# Fitting an antibody to a small heat shock protein domain

This site on an SHSP domain-containing protein from Methanosarcinaceae poses a mixed chemical problem. Its strands present aromatic and aliphatic side chains alongside lysines, arginine and glutamate, so a binder has to cover greasy surface without leaving charges or backbone groups short of partners.

Target sequence: MVKMSPDIFSCSDDEGNLDIEIDMFGVKKENIELKMVEEGFFVRAKREETGVEYVGTYAFCCAVVPEKAVAKYVDGKLYVKVPYRESTETVDVKIQ

Starting antibody Fv: VH: EVQLVESGGGLVQPGGSLRLSCATSGYTYSTNEYHWMRQAPGKGLEWVAGISELFGPKSYADSVKGRFTISVDKSKNTLYLQMNSLRAEDTAVYYCARGTQEEEEDDGELKIVWGQGTLVTVSS VL: DIQMTQSPSSLSASVGDRVTITCRASQDIDDVLNWYQQKPGKAPKLLIYYADSLQSGVPSRFSGSGSGTDYTLTISSLQPEDFATYYCQQGFLMKWTFGAGTKVEIK

Predicted complex (target, then binder):
């Protein structure tokens, strides 16, 4: 089994999302494993007929919200959209 | 073919500064990661810092946070480690490493390539 | 941070012996686990990457196995040139951690 790094392209959109495109040509959707945390993601995908496995671990520069990630696989490309985490916590400041 | 050559080591007093360089060669992918490791005399390997080109994050071992800075100058294909406020426990051989595919035309095999190391001695 | 517990710290073996070295990660590292060999005065040499893939030019007597948190390096028939120190290293999300090392000595 030959392990390879997939080609990855990314950009941020106007709505505060990180858009990621991962080239996984020849991979069946059911063979894709994508795991994400605030700090990055891990991807693994076996291309059964060629003995190739795409694999990689990738750290983000800024935290994201993995619970809101959306992934779609179309024509050998994995498209992932995930919003950046922004601080929305409001704290009551006590006056002493 | 990827080759890494460290330089900039030497003798420095505690509290001093030193900048290590790591000249890299070969093909560069957007997913490259670069790392600095060190090994104190008679001790094991310790990771010091990392930088990724894909999204740009930098990461540091707790023992060096706030004192060391990793950076890459793409125009010179050179990785740097700026070491400030040096301490005796920073004495070690420092290695750089690059994690990437060797060449685009190869079978795409993942490869981690290390340099030969450069010695840093922090002593009065 | 991810801790790597490597065992044993040292072992004595004879040429031809089967040698097994283990590493345990403090959390799942998704097979992002490498094995290195280091001889005195030299830089570490990569043997195994992503848990079980043999680096080009490394003899087939070296093999890696494991998943999740538990990983193993095996040397099926120890040769004279294999007496060295071995390290595991996790690379999950760029923050590398090395095991403490295993010194393999001649008996």

All structures and outcomes here are computed predictions for the target and binder together, not measurements. Binder residues carry the label VH or VL, and unlabelled residues belong to the target. Numbering runs sequentially along each chain. Each candidate is made from, and compared with, the best design so far, called the parent.

## Candidate 1

What happens with VH Thr31 to Lys, VH Leu54 to Pro and VL Asp30 to Ser?

Result: The candidate comes out far behind in the prediction, with no reliable pose. In the parent, both VH residues rest on Tyr58, VH Leu54 also meets Ile8, and VL Asp30 forms a salt bridge with Lys35. Lost packing, lost charge pairing or a proline-distorted loop could each contribute.

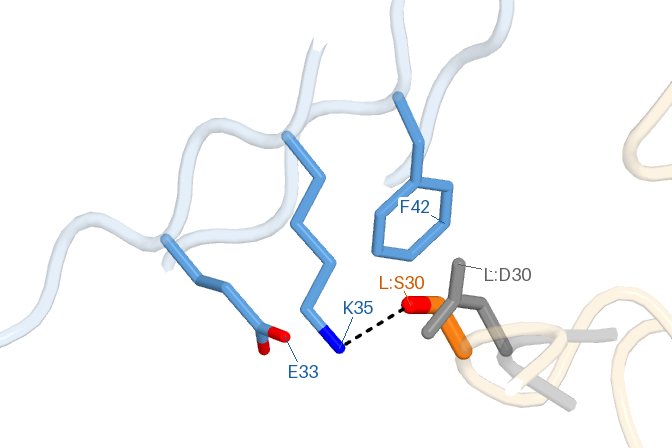
VL Asp30 to Ser, with the old side chain gray, the new one orange, and target Glu33, Lys35 and Phe42 blue. Only one of the repeated predictions is pictured each time, with dashes for its possible hydrogen bonds; the description keeps to bonds found in a majority of the models.

## Candidate 2

How do VH Leu110 to Met, VL Asp28 to Glu and VL Phe92 to Met fare?

Result: They are predicted to be tolerated, and the parent stays. VH Met110 gives up the leucine's packing against Lys3, Met4 and Ser5, while the substituted VL positions have little contact before or after. A new hydrogen bond from the VL Tyr50 backbone to Lys3 may compensate.

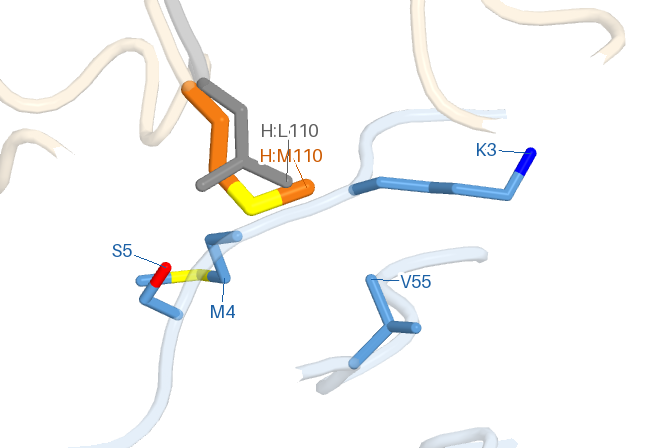
VH Leu110 to Met, shown with Lys3, Met4, Ser5 and Val55.

## Candidate 3

What follows from VH Phe55 to Tyr, VH Gln101 to Tyr and VL Leu93 to Lys?

Result: The modelled interaction gets much weaker, and the binder's placement is uncertain. The parent's VH Phe55 sits in a hydrophobic patch formed by Leu18, Ile20, Phe41 and Phe60, where a hydroxyl may be costly to bury. However, the VH Gln101 hydrogen bond to Ser5 and the VL Leu93 packing against Glu39 and Gly40 are also at stake.

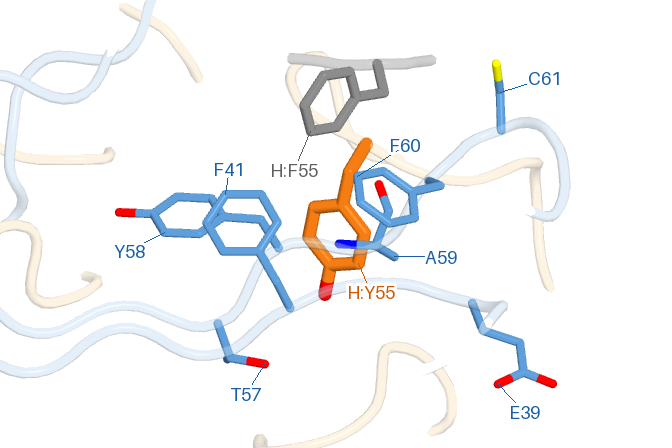
VH Phe55 to Tyr, overlaid on the parent's pose near Phe41, Tyr58 and Phe60.

## Candidate 4

What is the effect of VH Asp107 to Thr, VL Asp31 to Gln and VL Gly91 to Ala?

Result: The set is predicted to be severely damaging and yields no dependable pose. Neutral glutamine cannot reproduce the salt bridge between VL Asp31 and Arg44. That is a plausible cause, though the other residues, which only graze the target, could matter for loop shape.

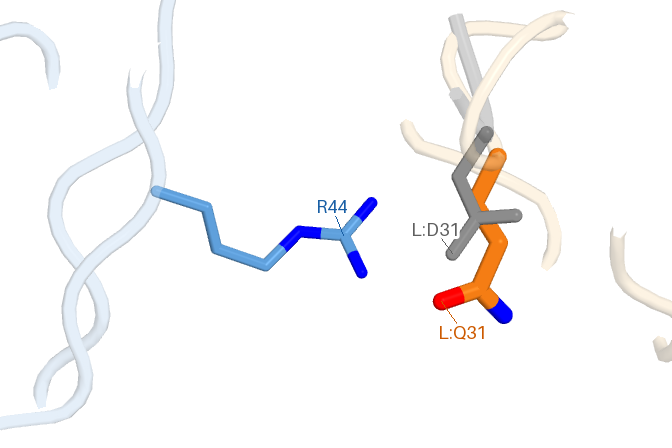
VL Asp31 to Gln, overlaid on the parent's pose beside Arg44.

## Candidate 5

Where do VH Phe55 to Asn, VH Gly108 to Phe and VL Asp30 to Asn leave the design?

Result: It falls far behind in the prediction, without a clear binding arrangement. The substitutions remove the ring from the hydrophobic patch, add bulk where glycine skims Lys3 to Ser5, and neutralize the partner of Lys35. Their effects cannot be separated.

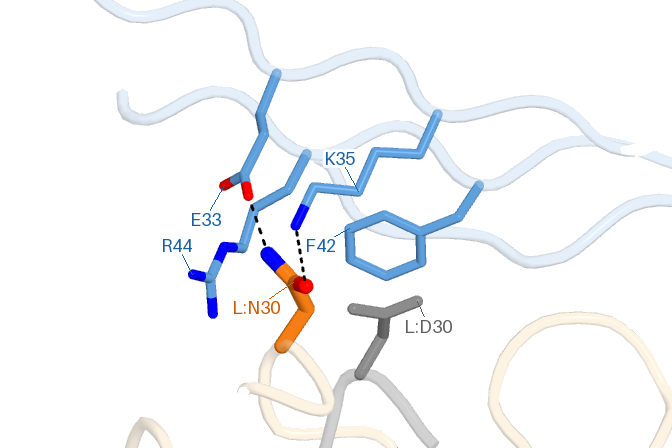
VL Asp30 to Asn, shown with Glu33, Lys35, Phe42 and Arg44.

## Candidate 6

What happens with VH Pro57 to Ser, VH Gln101 to Asn and VL Phe92 to Tyr?

Result: This candidate comes out ahead in the prediction and becomes the parent. VH Ser57 keeps the proline's contacts with Ala59 and Cys61 and adds a hydrogen bond to the Ala59 backbone. VH Asn101 rests against Ser5 in place of hydrogen bonding, and VL Tyr92 stays peripheral. Elsewhere, VH Phe55 reaches Tyr58 and the VL Tyr50 backbone bonds to Lys3. The serine hydroxyl is an appealing explanation, but it is not tested alone.

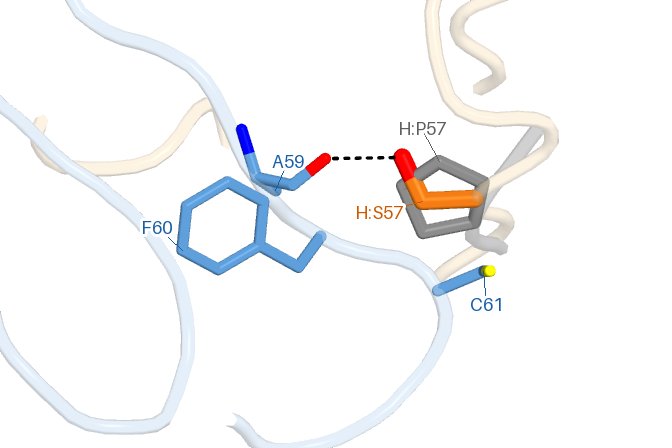
VH Pro57 to Ser beside Ala59, Phe60 and Cys61.

## Candidate 7

What does VH Asp107 to Glu do?

Result: The modelled interaction is essentially unchanged, so the parent stays. Aspartate has no lasting target contact, and the longer glutamate merely brushes Val2, suggesting that either acid lies at the fringe of the interface.

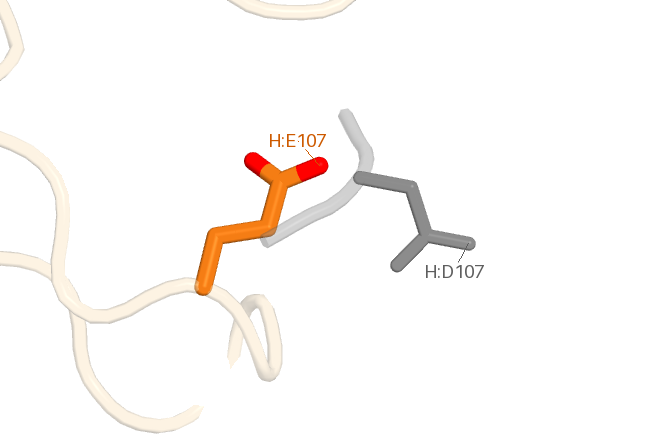
VH Asp107 to Glu, with the parent overlaid on the new pose and no target residue near enough to draw.

## Candidate 8

How do VH Phe55 to Val, VL Asp30 to Ser and VL Ser53 to Phe fare?

Result: Together they are predicted to be highly damaging, and no trustworthy pose emerges. Valine is hydrophobic but may be too short to cover the phenylalanine's patch. The VL substitutions also remove side chains that pair with Lys35 and hydrogen bond to Lys3, so the cause remains open.

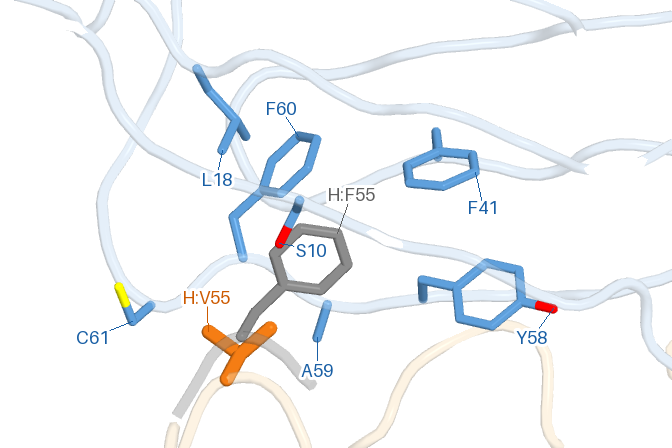
VH Phe55 to Val, overlaid on the parent's pose near Leu18, Phe41, Tyr58 and Phe60.

## Candidate 9

What is the effect of VL Asp52 to Tyr?

Result: The modelled interaction gets weaker. Aspartate forms a salt bridge with Lys3, whereas tyrosine finds no stable contact. VL Tyr50 and VL Ser53 also lose their hydrogen bonds to Lys3, suggesting that the charge pair helps hold this lysine against CDR-L2.

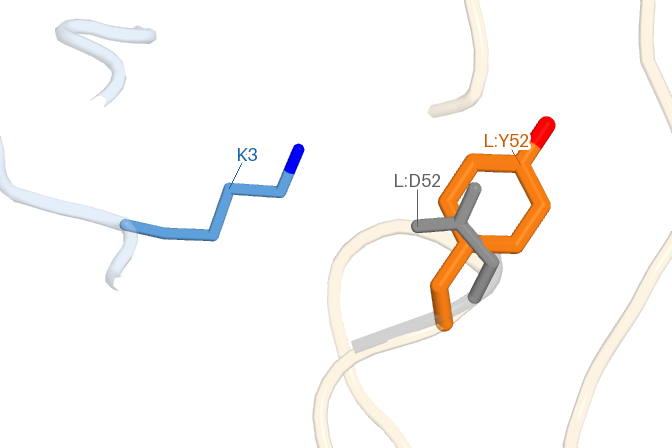
VL Asp52 to Tyr, shown with Lys3.

## Candidate 10

What follows from VH Asn101 to Glu?

Result: The prediction is about level, and the parent is kept. Where asparagine rests against Ser5, glutamate hydrogen bonds to its backbone. Any benefit may be offset as VL Tyr50 loses its bond to Lys3 and VL Met94 leaves Ala59.

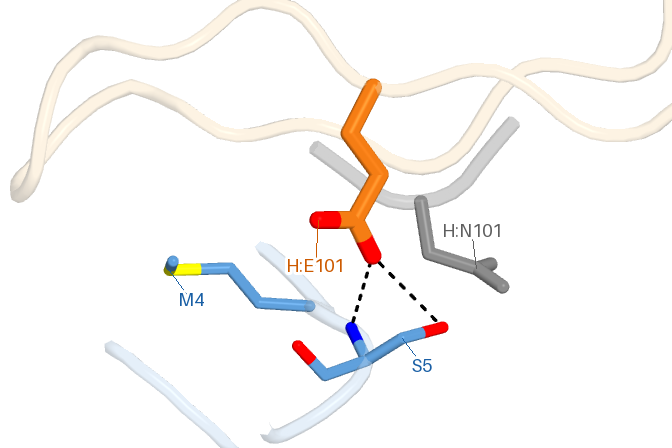
VH Asn101 to Glu beside Met4 and Ser5.

## Candidate 11

How does VL Ser53 to Asp fare?

Result: It is predicted to be tolerated but is not carried forward. Serine hydrogen bonds to Lys3; aspartate bonds to that residue's backbone and also touches Val2. No new salt bridge appears, which may explain why the extra charge brings no clear gain.

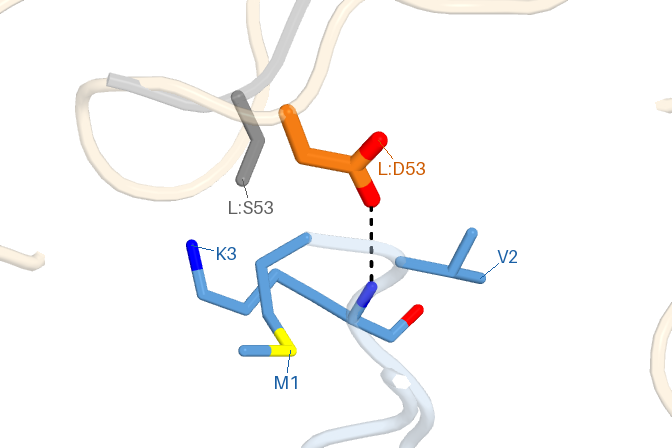
VL Ser53 to Asp beside Met1, Val2 and Lys3.

## Candidate 12

What does VL Asp30 to Leu do?

Result: The modelled interaction holds steady, and the parent stays. Leucine preserves packing against Lys35 and Phe42, shedding both the Lys35 salt bridge and the close approach to like-charged Glu33. Lost attraction and relieved repulsion may roughly cancel, although contacts also shift elsewhere.

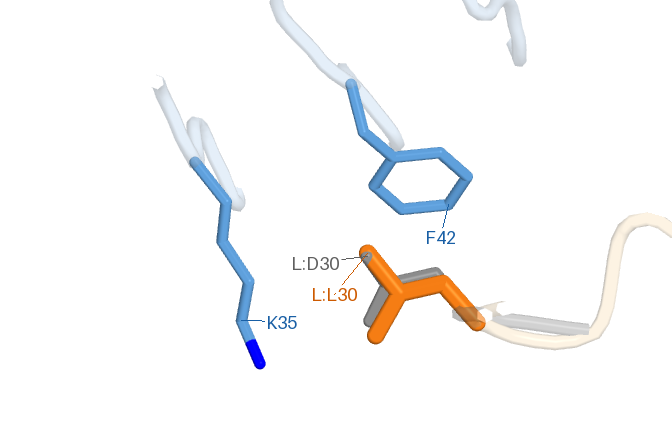
VL Asp30 to Leu beside Lys35 and Phe42.

## Candidate 13

Where do VH Phe55 to Ala, VL Leu93 to Ile and VL Met94 to Lys leave the design?

Result: It comes out far behind in the prediction and cannot be placed reliably. Alanine probably leaves the hydrophobic patch uncovered. Meanwhile, isoleucine alters the branching beside Gly40 and Phe41, and lysine puts charge where methionine meets Ala59. Any of these could contribute.

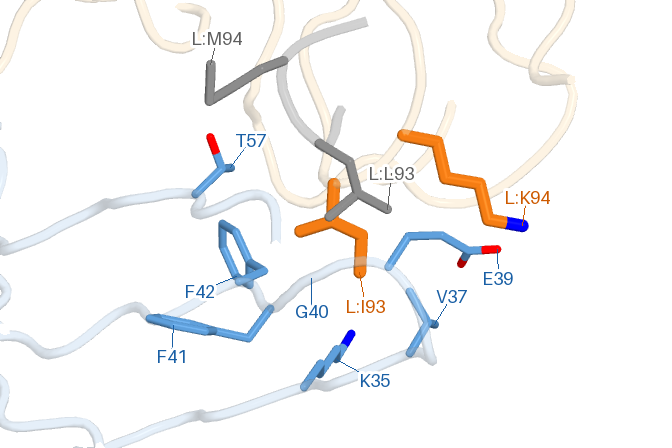
VL Leu93 to Ile and VL Met94 to Lys, shown with Glu39, Gly40, Phe41 and Thr57.

## Candidate 14

What happens with VH Ser30 to Thr, VH Asn101 to Ile and VL Tyr50 to His?

Result: The combination is predicted to be damaging, and the contacts do not explain why. VH Thr30 stays off the target, VH Ile101 adds Met4 packing and a bond from its backbone to Ser5, and VL His50 retains the tyrosine's contacts with Lys3 and Val55.

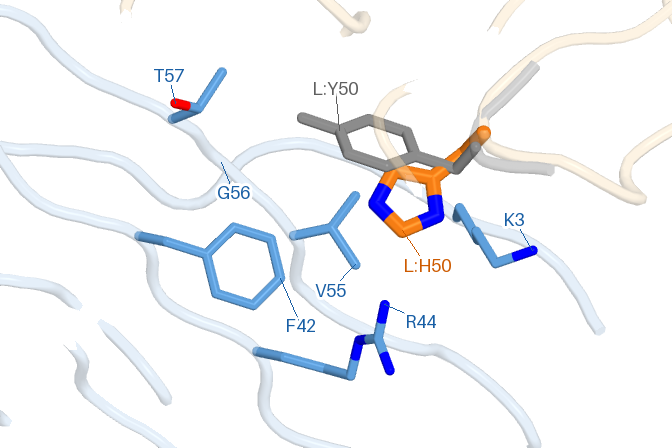
VL Tyr50 to His, shown with Lys3, Phe42, Arg44 and Val55.

## Candidate 15

What is the effect of VH Glu102 to Leu?

Result: The substitution is predicted to be advantageous, giving a new parent. Glutamate has no persistent contact, but leucine lies against Lys3 and Met4 while its backbone hydrogen bonds to that of Ser5. VH Glu104 also gains packing against Val52. A nonpolar side chain suits methionine and the lysine's hydrocarbon stem, and probably lets CDR-H3 settle close enough for backbone pairing.

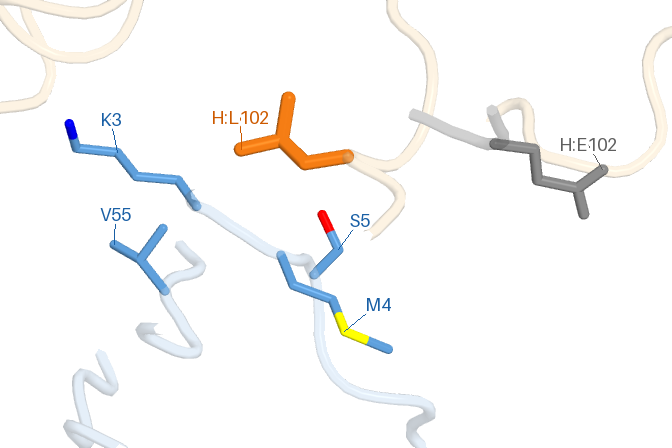
VH Glu102 to Leu near Lys3, Met4, Ser5 and Val55, with the parent overlaid on the new pose.

## Candidate 16

What follows from VL Leu93 to Ala?

Result: The modelled interaction gets far weaker. Leucine fits against Gly40 and Phe41, with its backbone bonded to Thr57. Alanine keeps none of this, and VH Phe55 also loses Ile20. The larger side chain therefore seems to help seat both its own loop and the neighbouring interface.

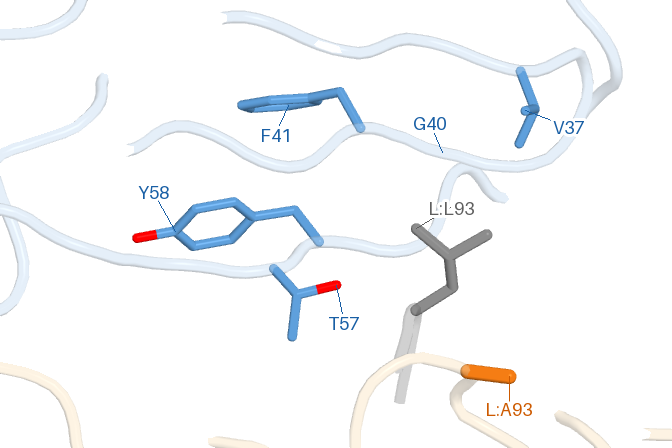
VL Leu93 to Ala, shown with Val37, Gly40, Phe41 and Thr57.

## Candidate 17

How does VH Ser57 to Val fare?

Result: Valine comes out behind in the prediction. It still touches Ala59, Phe60 and Cys61 but has no hydroxyl to bond with the Ala59 backbone. This supports a role for serine's hydrogen bond beyond simple packing.

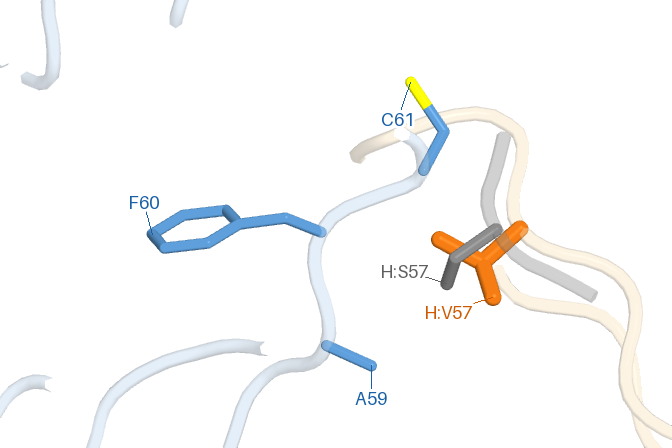
VH Ser57 to Val beside Ala59, Phe60 and Cys61.

## Candidate 18

What does VH Ser57 to Asn do?

Result: It is predicted to be damaging. Asparagine bonds to the backbone of Phe60 instead of Ala59 and loses Cys61, while VH Glu104 loses its Arg47 salt bridge and Val52 packing. Polarity alone appears insufficient; the reach of the side chain probably matters too.

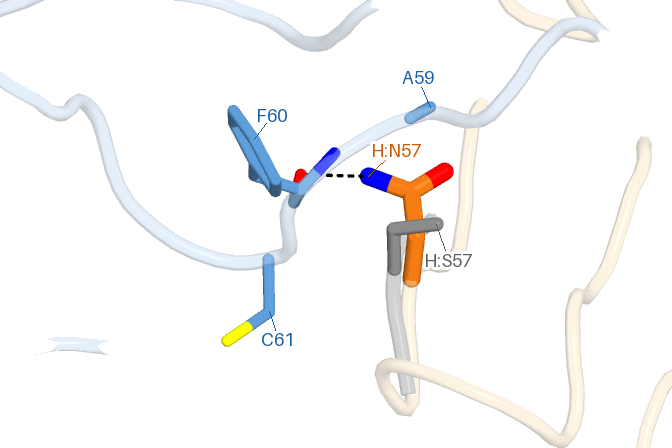
VH Ser57 to Asn beside Ala59, Phe60 and Cys61.

## What the target asks of a binder

Candidate 15 is the best design overall and comes out far ahead of the start in the prediction, with a confidently modelled interface. It carries VH Pro57 to Ser, VH Gln101 to Asn, VH Glu102 to Leu and VL Phe92 to Tyr.

Final sequence: VH: EVQLVESGGGLVQPGGSLRLSCATSGYTYSTNEYHWMRQAPGKGLEWVAGISELFGSKSYADSVKGRFTISVDKSKNTLYLQMNSLRAEDTAVYYCARGTNLEEEDDGELKIVWGQGTLVTVSS VL: DIQMTQSPSSLSASVGDRVTITCRASQDIDDVLNWYQQKPGKAPKLLIYYADSLQSGVPSRFSGSGSGTDYTLTISSLQPEDFATYYCQQGYLMKWTFGAGTKVEIK

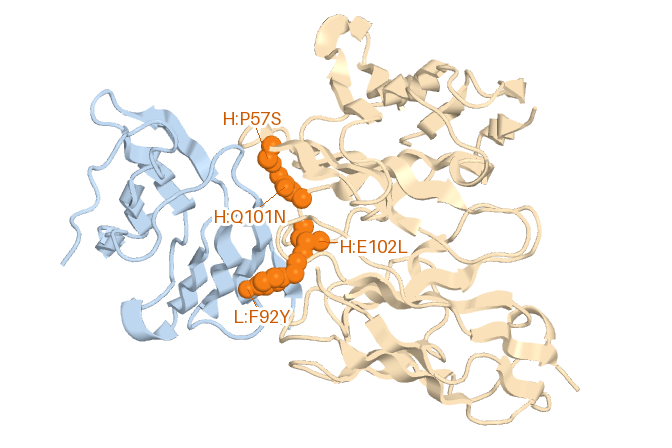
The final complex, with the target pale blue, the binder pale orange and side chains that differ from the start as orange spheres.

The predictions favor a hydrophobic centre, with VL Leu93 against Gly40 and Phe41, VH Leu54 against Ile8 and Tyr58, and VH Phe55 among Leu18, Ile20, Phe41 and Phe60. The evidence is direct for VL Leu93. Every candidate replacing either VH residue falls far behind, but each carries other substitutions too.

They also favor close contact with the target's backbone, through a small hydroxyl at VH 57 for Ala59 and a nonpolar leucine at VH 102, whose main chain pairs with Ser5. Acidic partners are preferred at VL 52 for Lys3 and, less certainly, at VL 31 for Arg44. There is more freedom at VL 30, VL 53, VH 101 and VH 107, where the single substitutions tried are tolerated.

For predicted binding strength, avoid trimming VL Leu93 to alanine, giving up the charge of VL Asp52, or replacing VH Ser57 with a bulkier residue, and treat any change to VH Phe55 as a risk.